Biochemist: This site on a fungal cofilin mixes greasy helix side chains, a lysine and loops with exposed backbone. How does a nanobody cover the nonpolar parts while accommodating the polar ones?

The cofilin target is: MASGVGINDQCLDIYQDLKLKHKYKYITFKLNDAFTEVVVDKAAETGTFDDFVGSLQATECRYAVFDFDYEKEGEGKRNKIVFISWIPGDSKLKARMVYASSLNNFAKAIEPQVQIQANDFDDIEFQAVLDKINRV

The starting nanobody is: QVQLVESGGGLVQAGGSLRLSCAASGSISNILFRGWYRQAPGKQRELVAAILFGVREGYADSVKGRFTISRDNAKNTVYLQMNSLKPGDTAVYYCNLELKRGPSAIEYWGQGTQVTVSS

Folding the sequences together gives this model.
């Protein structure tokens, strides 16, 4: 694999709990300290999108999945699983390099309906995400 | 066991160039990261240039466009070409190598080489 970063089995197991069982509203993932694999960071059974965004740090990278609820005119309530790569500019260079290079491999394992690359909080503002969902 | 041997440091006038070398001895497999860090007096060590997984290059904003990292796999050596040097580039430069061992990594450091840029 181009990145060399693995995926801890717990990441896929907990994601299936979100996707198939709706057990979690969102899950955050991180690289371990050695930058050798993606591991689970946090799993939340409830929370708004704003709660999720509030959990992100301006100096630390994360990957995340969020079960995003929305309403579409004429179709009622919908949801989509959104994959978010949080790679903020104030994080360390090495982290940004490894998270950026590992993104496609991890996203392939998740197979999300929507992907968002976020480098600052404006990239994951609620309306910005909703606009992206409506374009899919 | 891997040993890193750095060379190429020295004193140079502003605007000049230097080429640092870092030769690795020993068995090298599963390269995760090869990089150059620097540490100026009173500052924290910072990453300036790196090769990730042997192919992807990255640079700190402060050196982008002026420094180039490269490698010679036959010699197990990485280089840092430093052009348009500024007094702010004065630091001890350290070579770093990380090898992947399953979920962990083994990290090696050189002893450092001094680069001094006079105005």
């Amino acid at each position: 694999m181009a990145s060399g970063v693995g995926i801890n089995d717990q990441c896929l197991d907990i994601y299936q709990d979100l996707k198939l069982k709706h057990k979690y509203k969102y899950i955050t993932f991180k690289l371990n300290d050695a930058f050798t694999e993606v591991v689970v960071d946090k799993a939340a059974e409830t929370g708004t999108f704003d709660d999720f965004v509030g959990s992100l740090q301006a100096t630390e990278c994360r990957y995340a999945v969020f079960d995003f609820d929305y309403e579409k005119e004429g179709e009622g309530k919908r949801n989509k699983i959104v994959f978010i790569s949080w790679i903020p500019g104030d994080s360390k260079l090495k982290a940004r390099m490894v998270y950026a290079s590992s993104l496609n491999n991890f996203a392939k394992a998740i197979e999300p309906q929507v992907q968002i690359q976020a480098n600052d909080f404006d990239d994951i503002e609620f309306q910005a995400v909703l606009d992206k969902i409506n374009r899919v | 066991q891997v040993q890193l041997v750095e060379s190429g440091g020295g004193l140079v006038q502003a605007g000049g160039s230097l080429r640092l070398s870092c030769a690795a001895s020993g068995s090298i497999s599963n390269i995760l990261f090869r990089g150059w860090y620097r540490q100026a007096p009173g500052k924290q060590r910072e990453l300036v240039a790196a090769i990730l997984f042997g192919v992807r290059e990255g640079y700190a904003d402060s050196v982008k466009g002026r420094f180039t990292i490269s490698r010679d796999n036959a010699k197990n050596t990485v280089y840092l070409q430093m052009n348009s040097l500024k007094p702010g580039d004065t630091a001890v430069y350290y070579c770093n190598l990380e090898l992947k061992r399953g979920p962990s990594a083994i990290e090696y450091w050189g002893q450092g080489t001094q680069v001094t840029v006079s105005s």

Structural biologist: In the starting model, the binder's CDR2 and framework Leu47 meet a helical patch of target Leu93, Lys94, Met97, Val98 and Ser101. CDR2 also reaches the target's N-terminal segment, while CDR3 runs beside the loop carrying target Thr36. Numbering is sequential along each chain, not an antibody scheme. Every structure and outcome here is a computed prediction rather than a measurement.

Biochemist: What does E98I do in the binder's CDR3?

Structural biologist: It is predicted to bind far worse. Binder Glu98 forms a salt bridge with target Lys94, and with isoleucine the complex has no reliable pose. The lysine probably needs its charge partner, which a hydrocarbon cannot replace.

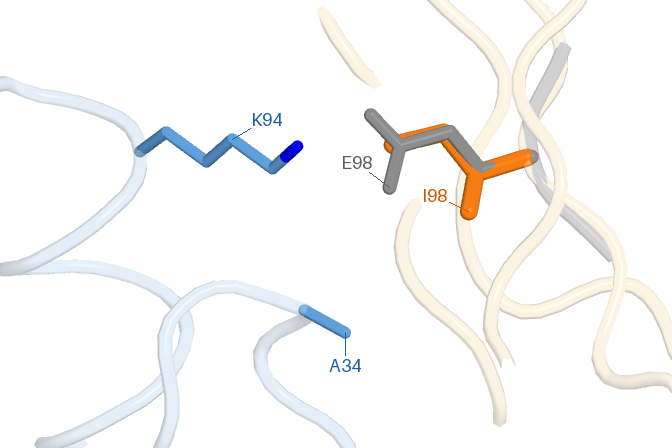
E98I laid onto the earlier design's pose, with the old side chain gray, the new one orange, and target Ala34 and Lys94 blue. The close-ups each come from a single predicted structure, whose polar contacts are dashed; the text goes by what most predictions agree on, which may be fewer bonds.

Biochemist: And F53G, in CDR2?

Structural biologist: That is computed to be neutral. Binder Phe53 lies against target Ser3, Gly4, Val5 and Ser101, whereas glycine makes no consistent contact. Those contacts apparently contribute little, and the baseline stays as it is.

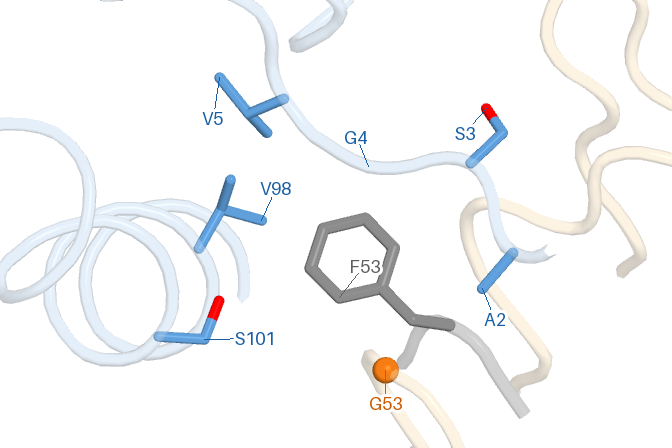
F53G with target Ala2, Ser3, Gly4, Val5, Val98 and Ser101.

Biochemist: How does L32F in CDR1 fare?

Structural biologist: It gives a predicted gain. Binder Leu32 only grazes target Ala34, Phe35 and Thr36, but phenylalanine settles against target Phe35, Thr36 and Val98. The broader ring seems to fill nonpolar space between loop and helix. This mutant becomes the baseline.

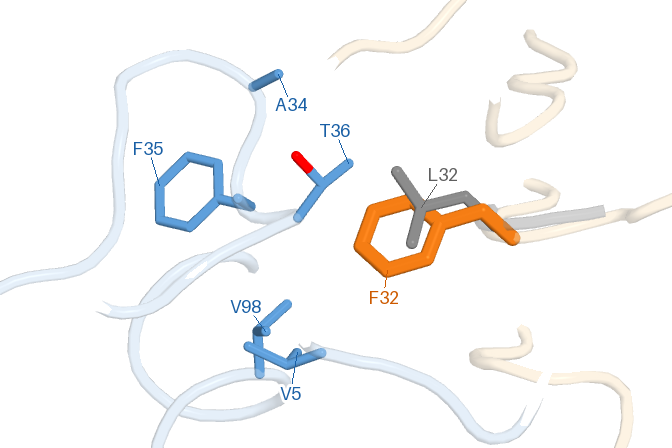
L32F with target Val5, Ala34, Phe35, Thr36 and Val98.

Biochemist: What about G102R in CDR3?

Structural biologist: It is predicted to destabilize the complex greatly. Binder Gly102 brushes target Thr36, and arginine merely skims target Val5, Gly6 and Thr36. Such light contacts don't explain the loss, though the loop may need glycine's backbone freedom.

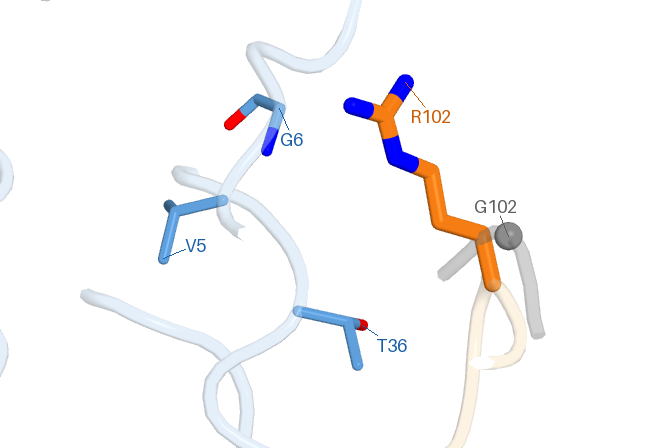
G102R with target Val5, Gly6 and Thr36.

Biochemist: What happens with F33V in CDR1?

Structural biologist: A large predicted loss. Binder Phe33 rests on target Lys94, and valine keeps no lasting hold on the target, although binder Phe32 picks up target Val5. An aromatic face suits lysine's hydrocarbon stem and positive tip, and valine is probably too short to substitute.

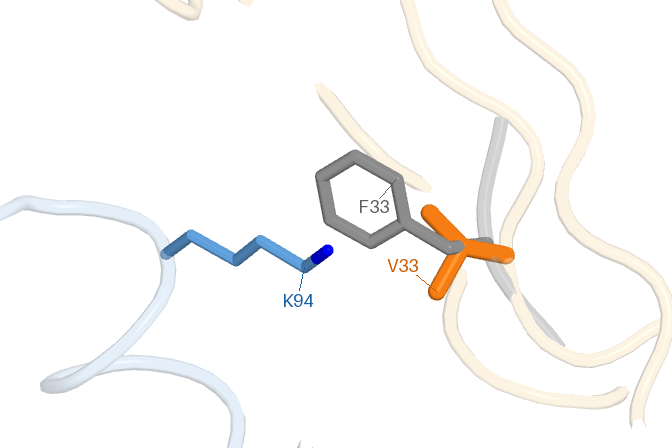
F33V with target Lys94.

Biochemist: Back in CDR2, what about F53A?

Structural biologist: Predicted binding is essentially unchanged. In the present baseline, binder Phe53 leans on target Gly4. Alanine just brushes target Ser3, while binder Phe32 adds contact with target Val5. As with glycine, the ring looks dispensable, but the baseline keeps it.

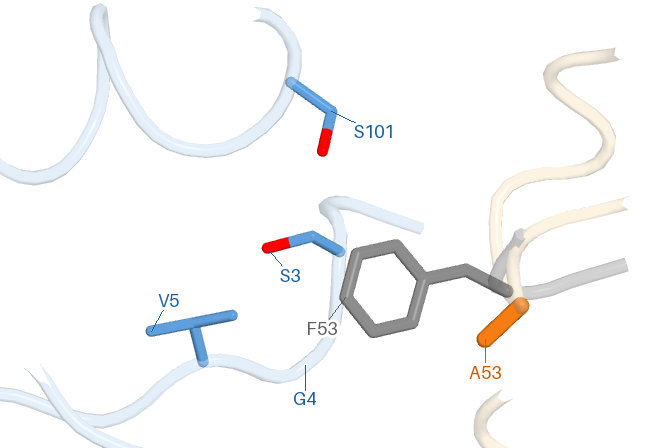
F53A with target Ser3, Gly4, Val5 and Ser101.

Biochemist: And P103T in CDR3?

Structural biologist: It is computed to make little difference. Binder Pro103 hydrogen-bonds through its backbone to target Asn32 and Thr36. Threonine preserves those bonds and adds packing against target Glu37. Main-chain bonding plausibly explains why either side chain serves, and proline stays.

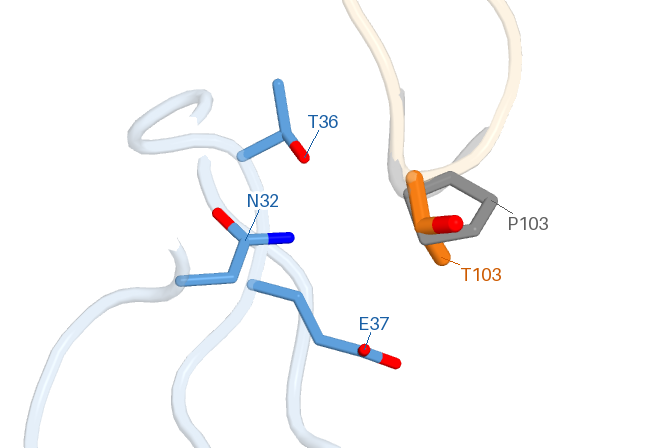
P103T with target Asn32, Thr36 and Glu37.

Biochemist: How does G58N, in CDR2, come out?

Structural biologist: It is computed to be strongly unfavorable. Binder Gly58 sits lightly against target Leu93 and Met97. Asparagine presses on that methionine, and binder Phe32 and Phe53 both pick up target Val5. More contact need not help: a side chain here may crowd the helix or disturb the binder's backbone.

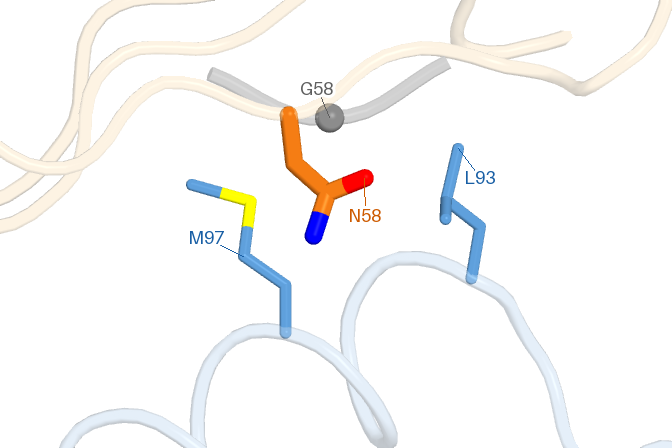
G58N with target Leu93 and Met97.

Biochemist: And G58P at the same position?

Structural biologist: That mutant is predicted to bind much worse. Glycine's close approach to target Leu93 and Met97 gives way to a complex that cannot be placed with confidence. Proline adds bulk and restricts the backbone, and either could be responsible.

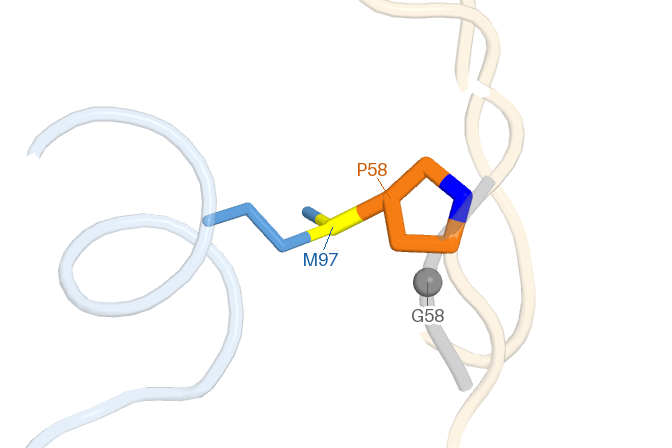
G58P with target Met97.

Biochemist: Returning to CDR1, what does F33Q do?

Structural biologist: It brings a steep predicted loss. The binder's ring against target Lys94 is gone, and no dependable pose emerges. Glutamine is longer than valine, but its flexible, polar side chain presumably cannot supply a broad nonpolar face.

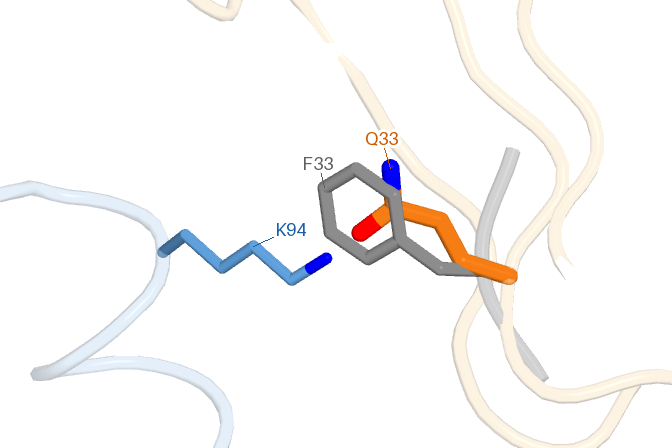
F33Q with target Lys94.

Biochemist: What about F33H?

Structural biologist: It is predicted to destabilize the complex severely. Histidine still lies against target Lys94, as phenylalanine does, so the contacts alone don't account for this. Taken with valine and glutamine, it suggests that the position needs a ring both large and nonpolar.

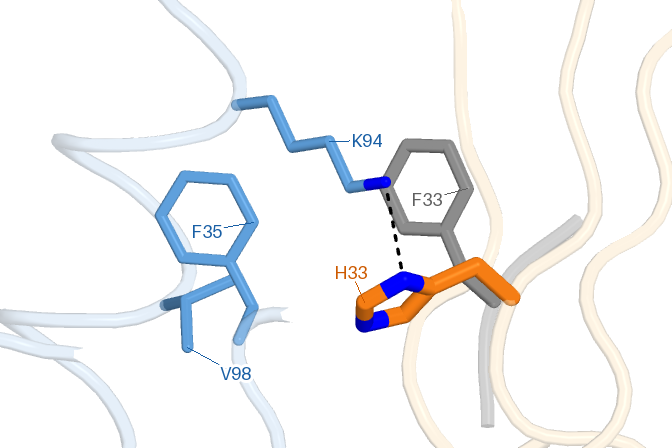
F33H with target Phe35, Lys94 and Val98.

Biochemist: How does G58L behave in CDR2?

Structural biologist: It is computed to be highly unfavorable. Binder Gly58 fits beside target Leu93 and Met97, but leucine leaves the pose uncertain, despite matching their greasy character. Polar, rigid and nonpolar replacements all fare badly, which points to a need for glycine's small size or flexibility.

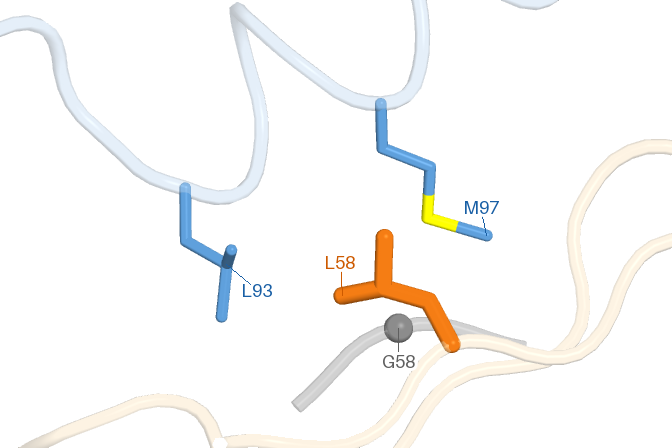
G58L with target Leu93 and Met97.

Biochemist: What comes of K100R in CDR3?

Structural biologist: No appreciable predicted change. Binder Lys100 hydrogen-bonds to the backbone of target Gly4 and packs against target Thr36. Arginine keeps both interactions and adds a bond to the backbone of target Phe35. Meanwhile, binder Phe32 trades target Phe35 for Gly4 and Val5, and binder Pro103 loses its bond to target Asn32. These shifts may cancel, and the baseline retains lysine.

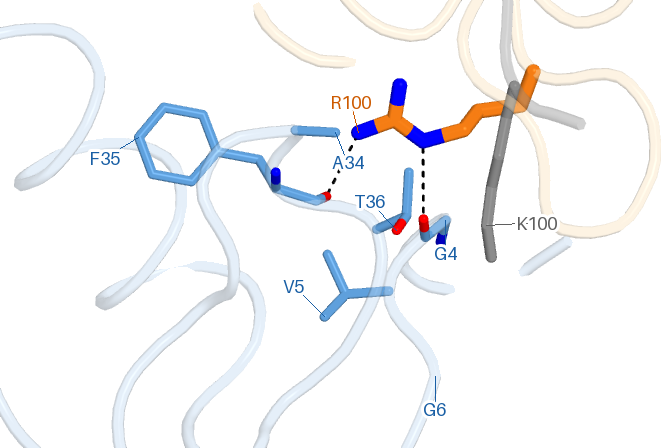
K100R with target Gly4, Val5, Gly6, Ala34, Phe35 and Thr36.

Biochemist: And F32P in CDR1?

Structural biologist: That is predicted to bind far worse. Binder Phe32 nestles against target Phe35, Thr36 and Val98, whereas proline makes no persistent contact, though binder Phe53 gains target Ser101. Proline probably leaves the space unfilled and may also distort CDR1.

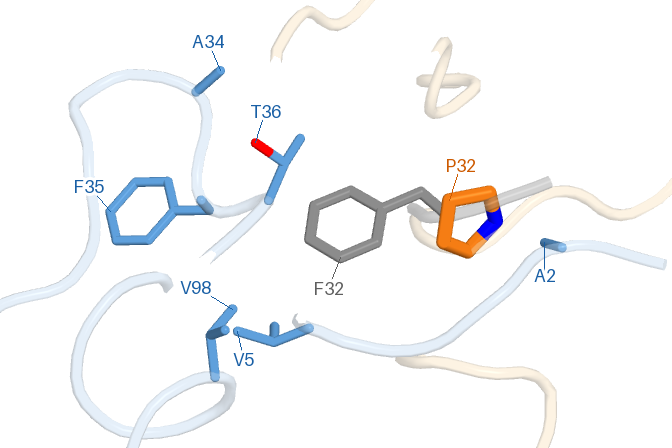
F32P with target Ala2, Val5, Ala34, Phe35, Thr36 and Val98.

Biochemist: What does K100M do in CDR3?

Structural biologist: It is predicted to stabilize the complex. Methionine gives up lysine's hydrogen bond to target Gly4 and instead packs against target Gly4 and Thr36, while binder Phe53 gains target Val5. Since arginine's extra bonding brings no net benefit, this spot may prefer an uncharged chain that is cheaper to strip of water. This mutant is the new baseline.

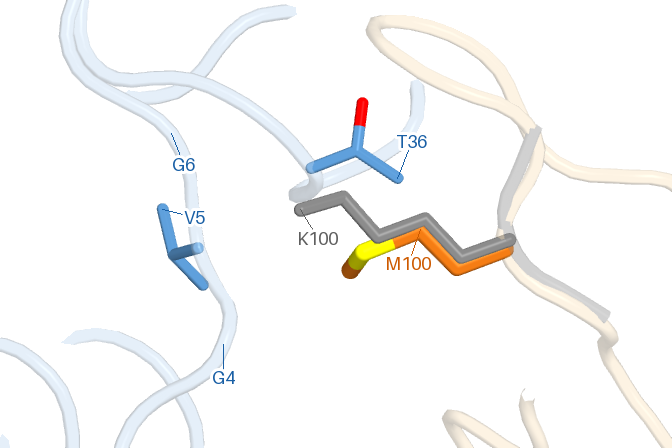
K100M with target Gly4, Val5, Gly6 and Thr36.

Biochemist: And A105I, further along CDR3?

Structural biologist: It gives a predicted loss. Binder Ala105 lightly touches target Ala34 and Thr36. Isoleucine packs more closely against Thr36, but binder Phe32 loses that same threonine, and binder Pro103 loses its backbone bond to target Asn32. The added bulk seems to unsettle neighboring interactions, so alanine stays.

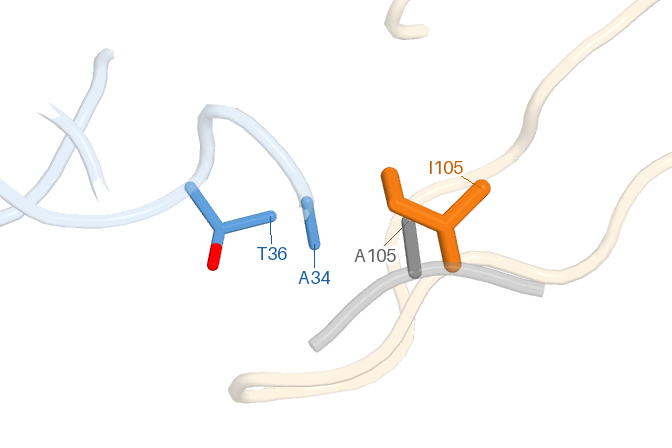
A105I with target Ala34 and Thr36.

Biochemist: Which design comes out best overall?

Structural biologist: The one carrying L32F/K100M. It is predicted to bind far better than the starting nanobody, and its interface is modelled with confidence.

Its sequence is: QVQLVESGGGLVQAGGSLRLSCAASGSISNIFFRGWYRQAPGKQRELVAAILFGVREGYADSVKGRFTISRDNAKNTVYLQMNSLKPGDTAVYYCNLELMRGPSAIEYWGQGTQVTVSS

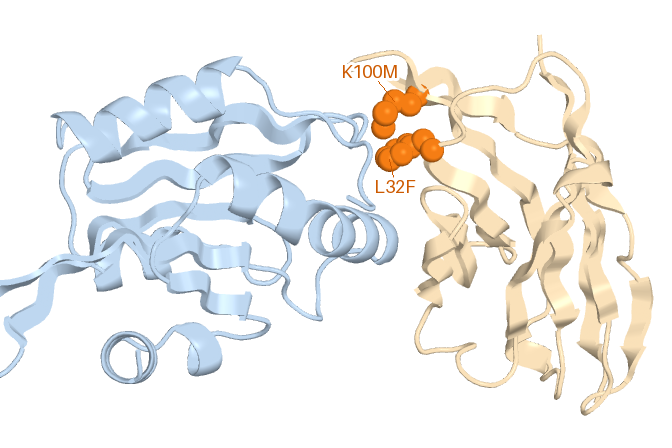
The whole final complex, with the target pale blue, the binder pale orange, and the side chains changed by L32F/K100M as orange spheres.

Biochemist: So what does this target want from a binder?

Structural biologist: The predictions favor giving target Lys94 both an acidic partner, binder Glu98, and a large nonpolar ring, binder Phe33. They favor another ring at binder position 32, spanning target Phe35, Thr36 and Val98, and uncharged methionine at binder position 100, against target Gly4 and Thr36.

Binder Leu47, Ala50, Leu52 and Arg56 cover the helical patch, although no mutant tests them. The backbone of binder Pro103 bonds to target Asn32 and Thr36, and that of binder Ser104 to the same threonine. Binder position 103 also accepts threonine, and position 53 tolerates losing its ring.

The predictions argue against removing the salt bridge, making either CDR1 ring smaller or more polar, and adding bulk at binder Gly58, Gly102 or Ala105. Extra contact appears worthwhile only where the surrounding interactions can accommodate it.